Biochemist: The target is a DUF2190 family protein from Phascolarctobacterium faecium.

Target sequence: MLFRRQGENLDYVCTEDVVRGDIIVINDVIGIAATSASTGDLIAVYMEGVFALPKGEEELKQGKKVYYDKTTKKITATAPAAAAALSEAEEPAVLAEDDKVLAGIVWEDAASSAGKVFVKIN

Starting antibody Fv, numbered sequentially along each chain: VH: EVQLLESGGGLVQPGGSLRLSCAASGFTFSDYNMSWVRQAPGKGLEWVSSILTPGNRTYYADSVKGRFTISRDNSKNTLYLQMNSLRAEDTAVYYCARYSQDYYSPIGGMDVWGQGTTVTVSS VL: QAVLTQPASLSASPGASASLTCTLRSGINVGGKPIYWYQQKPGSPPQYLLRYSDEEDKQQGSGVPSRFSGSKDASANAGILLISGLQSEDEADYYCMIQQKLALVFGGGTKLTVL

A model of the two together, with the target as the first chain:
Amino acid sequence: MLFRRQGENLDYVCTEDVVRGDIIVINDVIGIAATSASTGDLIAVYMEGVFALPKGEEELKQGKKVYYDKTTKKITATAPAAAAALSEAEEPAVLAEDDKVLAGIVWEDAASSAGKVFVKIN
Amino acid sequence: EVQLLESGGGLVQPGGSLRLSCAASGFTFSDYNMSWVRQAPGKGLEWVSSILTPGNRTYYADSVKGRFTISRDNSKNTLYLQMNSLRAEDTAVYYCARYSQDYYSPIGGMDVWGQGTTVTVSS
Amino acid sequence: QAVLTQPASLSASPGASASLTCTLRSGINVGGKPIYWYQQKPGSPPQYLLRYSDEEDKQQGSGVPSRFSGSKDASANAGILLISGLQSEDEADYYCMIQQKLALVFGGGTKLTVL
Repeated sequence: MLFRRQGENLDYVCTEDVVRGDIIVINDVIGIAATSASTGDLIAVYMEGVFALPKGEEELKQGKKVYYDKTTKKITATAPAAAAALSEAEEPAVLAEDDKVLAGIVWEDAASSAGKVFVKIN
Repeated sequence: EVQLLESGGGLVQPGGSLRLSCAASGFTFSDYNMSWVRQAPGKGLEWVSSILTPGNRTYYADSVKGRFTISRDNSKNTLYLQMNSLRAEDTAVYYCARYSQDYYSPIGGMDVWGQGTTVTVSS
Repeated sequence: QAVLTQPASLSASPGASASLTCTLRSGINVGGKPIYWYQQKPGSPPQYLLRYSDEEDKQQGSGVPSRFSGSKDASANAGILLISGLQSEDEADYYCMIQQKLALVFGGGTKLTVL
């Protein structure tokens, strides 16, 4: 049988202290800390679901693909810098490090003034 | 009815070996992380080892690292503890325990326990 | 420098409340740790009572009466098990437990006597 798990949660060893609800970046995806914990602790990380995540001043519409910006620690519709690096514009920026990770899609419209947005992750 | 039943305890000399088994029934064994916890006579509880499903992540108390090996056979609904190089201080009742499917941690609340099997290490 | 410290014994009257403490070692903050509680009666295996992280992040064990509850005292760096409406059947040993890194650590246990 090929079935291993439902995949709703990932077993994760914390690389830093976390608070319940924190966004955790795991390689190319995000997850949500299921509980507060200290560095080295083994916790569950939500890999599916709709969560209220921090956003900046962007207006975000239902169904929009969004990313987590590791620098600002907020959800954005702006795609990873890799798309910019494929353009014919100049050499890649000096800081052309990919600071954005795919988060999912916007679940409900969020006005520009809203501090959070519901995102269906992964 | 959810049940865990340990077996394989007994009297063994220091330096000897023993293999404990824990038969699981009444639940989908392969979905659950499992643990061994021991209790020396008249003493408190001591966590010994954990194994995550399906069986490739294992953790051990410092007191047993290198001597004990936890394993599982999901096709037989059975958890094992291979105990080598046994010492007098390993004398205890050994409990098999199931971790709850708490979405907060894969190792935390042990919601089902067996009745235990007694290991006595004595000359 | 035990990781978890529990008083060895505690007595309380039927119908009263008992507050069992589980103090974490300096360097481990109770606020960052889910606290697990177990009950053990003589001759029996332990039974899971509950986990307490905070009021919105807690779990009652299956079949465990609501008169068992958890809390934390941040100033004492301690988890607390409260047993209200004490009954003679609550006479038992009580253990707290935390996850520390990839290990689990039990407290030494408190023997609760119901007089």

Structural biologist: Every structure, gain, loss and unchanged result here is a computed estimate, not a measurement.

Biochemist: What does the first candidate, VH P54L, do?

Structural biologist: Predicted affinity falls. This CDR-H2 proline rests against target R4, and leucine leaves the binding arrangement uncertain. Proline's rigid ring may help shape the loop.

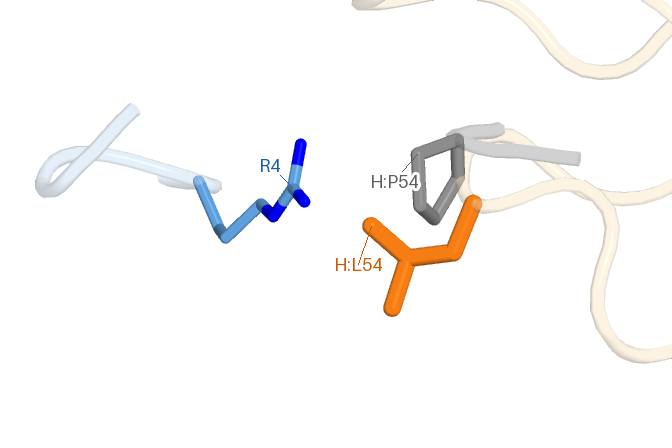
VH P54L beside target R4, with the old side chain gray, the new one orange and the target blue. Only one of the repeated predictions is pictured each time, with dashes for its possible hydrogen bonds; the discussion ignores those that don't recur across predictions.

Biochemist: What about VH P54I with VH S105Y?

Structural biologist: A predicted loss against the unchanged baseline. Besides replacing the proline, it removes a CDR-H3 serine that hydrogen-bonds to the backbone of target L42. Tyrosine may be too bulky there, but neither new residue can be placed reliably.

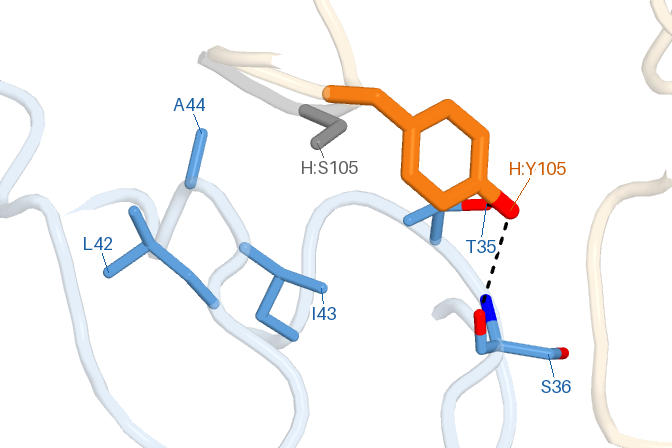
VH S105Y with target T35, S36 and L42 to A44.

Biochemist: And VH Y103W with VH Y104W?

Structural biologist: Predicted affinity falls. In the baseline, VH Y103 touches target N9, while VH Y104 lies against target A34 and T35 and pairs backbones with A44. The larger indole rings may fit poorly, though their positions are uncertain.

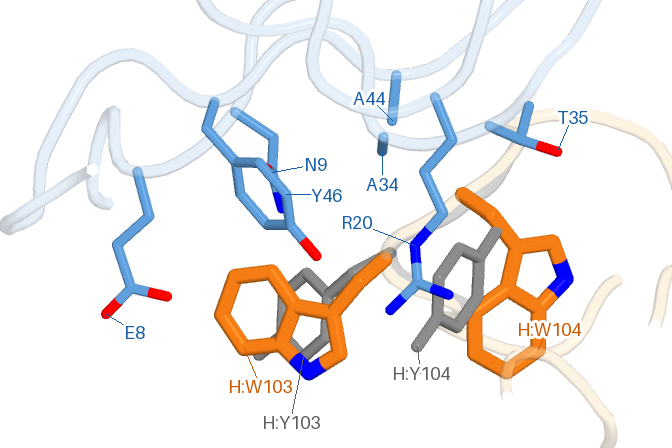
VH Y103W and Y104W near target N9, A34, T35 and A44.

Biochemist: How do VL S53T and VL K101N fare together?

Structural biologist: They bring a predicted loss. VL S53 only grazes target T35, whereas VL K101 in CDR-L3 touches target G40 and hydrogen-bonds to T39 and D41. The lysine seems to have more to lose, but no dependable model shows which substitution matters.

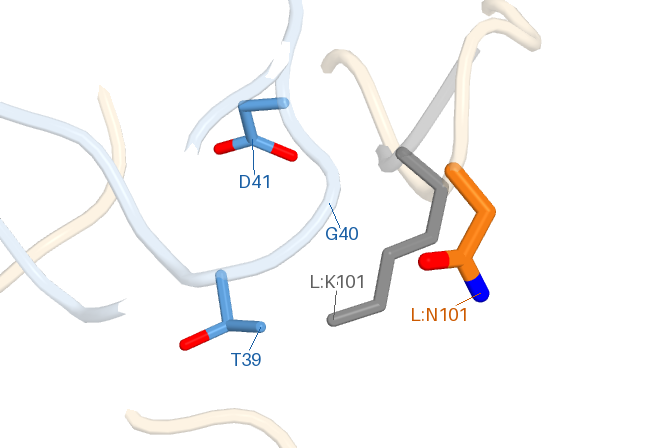
VL K101N beside target T39, G40 and D41.

Biochemist: Suppose we combine VH Y103F and VL K33S.

Structural biologist: Predicted affinity falls. Phenylalanine drops a hydroxyl near target N9, and serine cannot reproduce the salt bridge from VL K33 in CDR-L1 to target D41. Either could contribute, and the resulting pose is unclear.

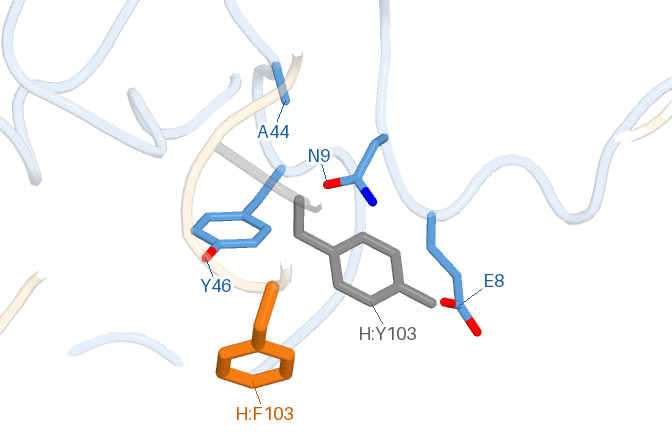
VH Y103F, laid onto the baseline pose, near target E8, N9, A44 and Y46.

Biochemist: What happens with VH Y103M and VL Q99W?

Structural biologist: Another predicted loss, with no trustworthy pose. Methionine removes the ring beside target N9. VL Q99 touches target L42 and hydrogen-bonds to its backbone, a fit that bulky tryptophan may not preserve.

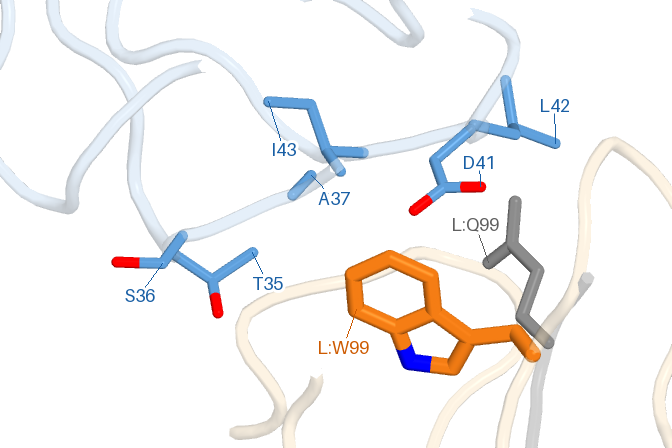
VL Q99W among target T35 to A37 and D41 to I43.

Biochemist: And VL L102F alone?

Structural biologist: Predicted affinity is about level, so the baseline stands. Phenylalanine keeps leucine's contact with target V13 and adds L42. However, VL Q99 stops packing against L42, and VL K101 loses its bond to target T39. CDR-H2 gains contacts, but VH R57 approaches the like-charged target R5. These effects may cancel.

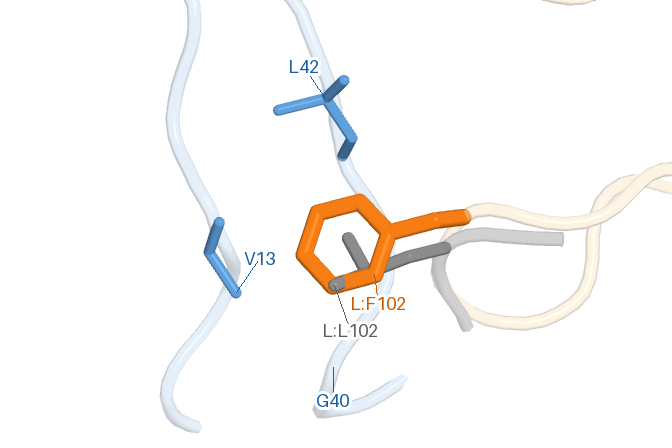
VL L102F with target V13, G40 and L42.

Biochemist: What about VH L52T with VL K33Y?

Structural biologist: Predicted affinity falls, and the complex cannot be modelled with confidence. VH L52 only brushes target D11 and L42, while tyrosine removes the charge paired with target D41. Both candidates lacking that lysine lose ground, suggesting the salt bridge matters, though neither isolates it.

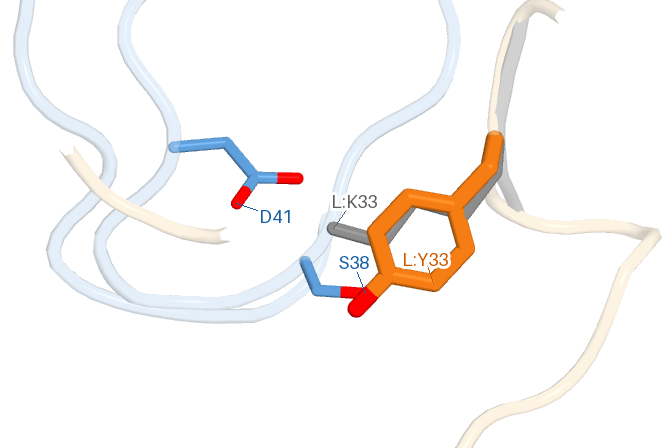
VL K33Y, superimposed on the baseline pose, beside target S38 and D41.

Biochemist: How does VH S105N with VH I107L compare?

Structural biologist: It gives a predicted loss. Both original residues meet target L42, serine through a hydrogen bond and isoleucine through packing. Even modest shape changes may disturb that fit, but the new geometry is unresolved.

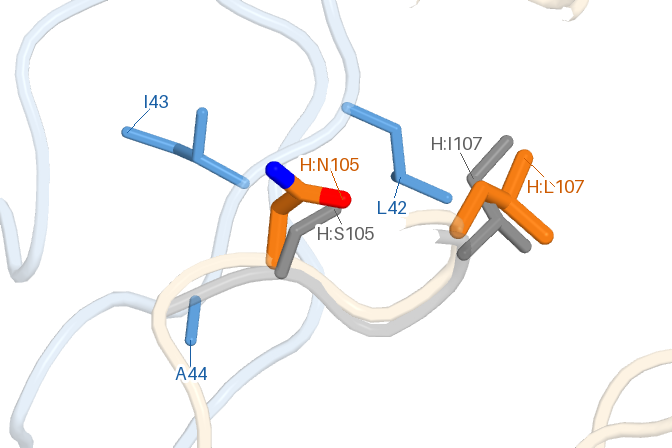
VH S105N and I107L beside target L42, I43 and A44.

Biochemist: What does VL G32L do?

Structural biologist: Predicted affinity rises sharply, and this becomes the baseline. The CDR-L1 glycine hardly reaches target S36 to S38, whereas leucine extends to target D17. It probably fills empty space against these loops, outweighing the lost contact between VH Y103 and target N9.

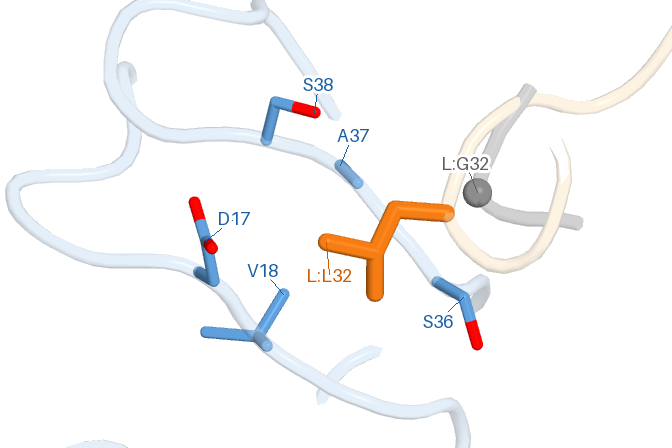
VL G32L near target D17, V18 and S36 to S38.

Biochemist: And adding VH R57Y with VH Y59M?

Structural biologist: A predicted gain, and both carry forward. The arginine skimmed target D11 and the old tyrosine lay against target L42, yet neither replacement holds a steady contact. VL K101 also loses its contacts with target T39 and G40. The contacts do not explain this gain.

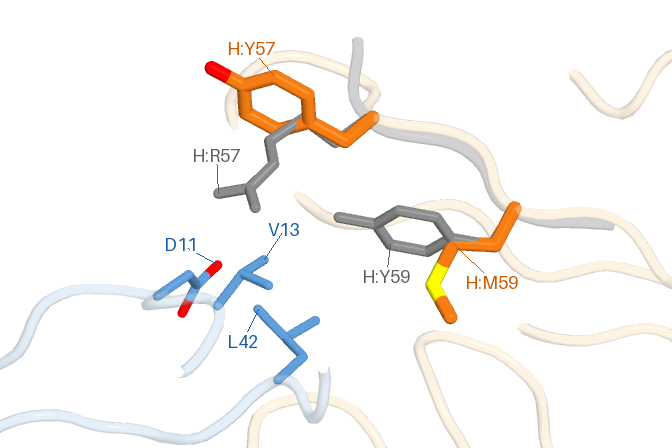
VH R57Y and Y59M with target D11, V13 and L42.

Biochemist: What about VH S105K?

Structural biologist: Predicted affinity falls steeply. Lysine trades serine's bond to the target L42 backbone for packing and a hydrogen bond at target T35. VH Y104 gains target Y46 and VL K101 regains T39, but VL L102 comes away from L42. The long, positive side chain may shift the loops unfavorably despite the new bonds.

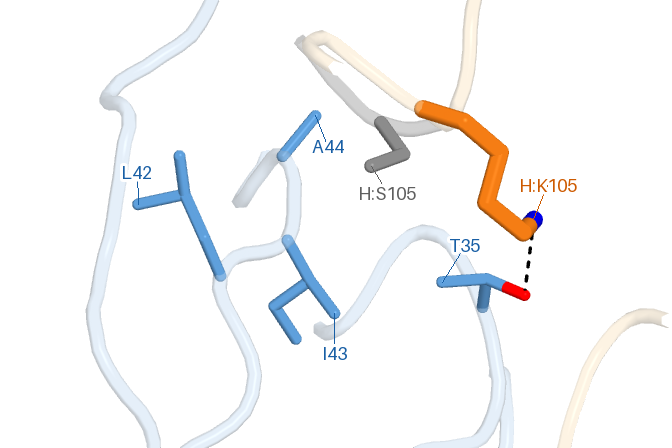
VH S105K with target T35 and L42 to A44.

Biochemist: And VH S105E with VL L102R?

Structural biologist: Predicted affinity rises, making this the baseline. Glutamate has no lasting target contact. Arginine replaces leucine's contact at target L42, lying against V13 and hydrogen-bonding to the G40 backbone, which suits its long stem and polar tip. VH Y104 loses its backbone bond to target A44 but now packs against N9 and A44 and hydrogen-bonds to D11. VH I107 leaves target L42. Neither substitution can be credited alone.

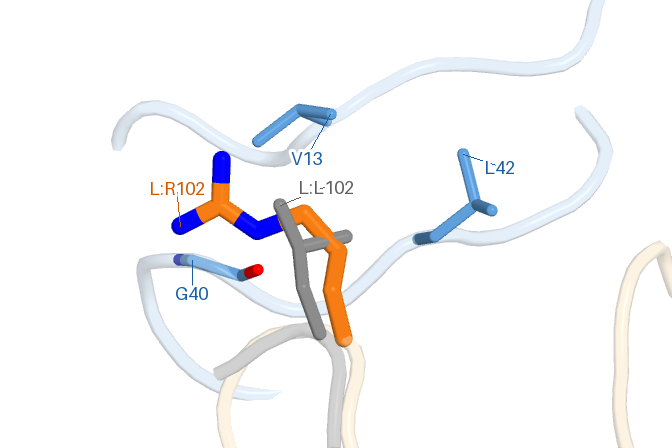
VL L102R beside target V13, G40 and L42.

Biochemist: How do VH P54W and VH P106Q fare?

Structural biologist: The predicted loss is large. Tryptophan touches target R4 and R5 and bonds to the R4 backbone. Glutamine keeps proline's contacts with target D11 and L42 to A44, adding a hydrogen bond to D11. But VH Y104 loses its own D11 bond and its A44 packing. Extra contacts may not make up for lost proline rigidity.

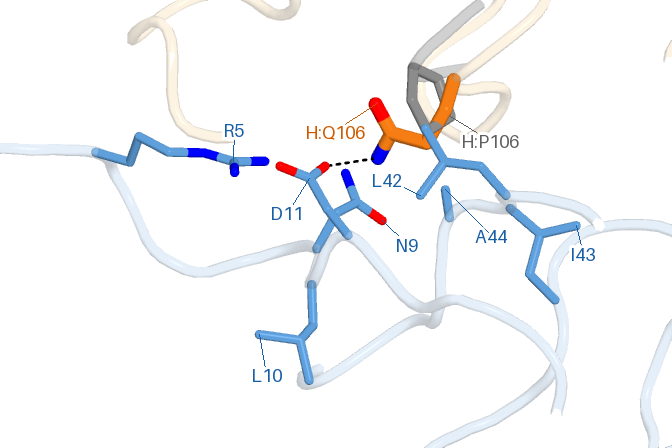
VH P106Q among target N9 to D11 and L42 to A44.

Biochemist: What about VH P106S with VL L32I?

Structural biologist: Predicted affinity falls sharply. Isoleucine retains leucine's baseline contacts with target D17, S38 and the A37 backbone. Serine bonds to target D11 but gives up proline's packing. VH Y104 again loses its D11 bond, and VL R51 loses one to target T35. That points toward the proline substitution, without isolating it.

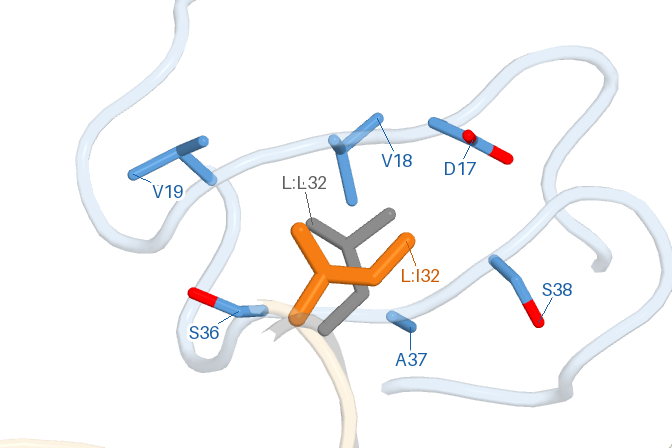
VL L32I near target D17 to V19 and S36 to S38.

Biochemist: Which candidate is best overall?

Structural biologist: The one combining VH R57Y, Y59M and S105E with VL G32L and L102R. It shows a large predicted gain over the start and a confidently modelled interface, in which VH M59 does reach target L42.

Its sequence: VH: EVQLLESGGGLVQPGGSLRLSCAASGFTFSDYNMSWVRQAPGKGLEWVSSILTPGNYTMYADSVKGRFTISRDNSKNTLYLQMNSLRAEDTAVYYCARYSQDYYEPIGGMDVWGQGTTVTVSS VL: QAVLTQPASLSASPGASASLTCTLRSGINVGLKPIYWYQQKPGSPPQYLLRYSDEEDKQQGSGVPSRFSGSKDASANAGILLISGLQSEDEADYYCMIQQKRALVFGGGTKLTVL

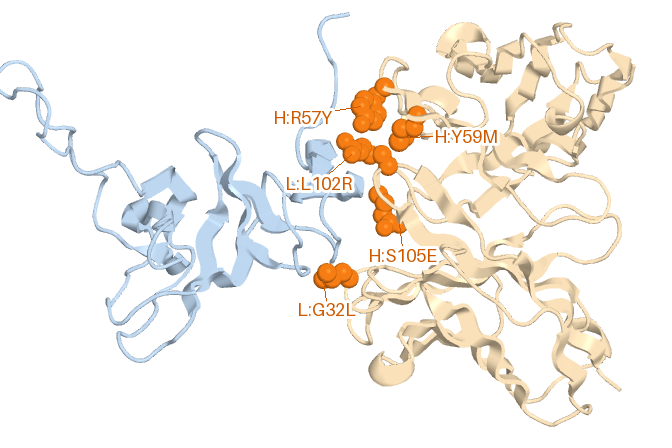
The final complex, with the target pale blue, the binder pale orange and side chains differing from the start as orange spheres.

Biochemist: So what does this target want from a binder?

Structural biologist: The predictions favor covering the target strands around D11 and L42 to A44, with compact proline at VH 106, tyrosine at VH 104 for packing and hydrogen bonding, and glutamine at VL 99 for the L42 backbone. They favor lysine at VL 33 opposite target D41, lysine at VL 101 along G40, and proline at VH 54 against R4. The clearest single preference is leucine over glycine at VL 32, beside target D17 and S38.

Arginine at VL 102 is favored together with glutamate at VH 105, and VH Y57 together with M59. The predictions argue against lysine at VH 105 and leucine at VH 54 and, less certainly because the substitutions come in pairs, against replacing VH P106, VH Y103, VH Y104 or VL K33. An added hydrogen bond alone is a poor guide to predicted affinity.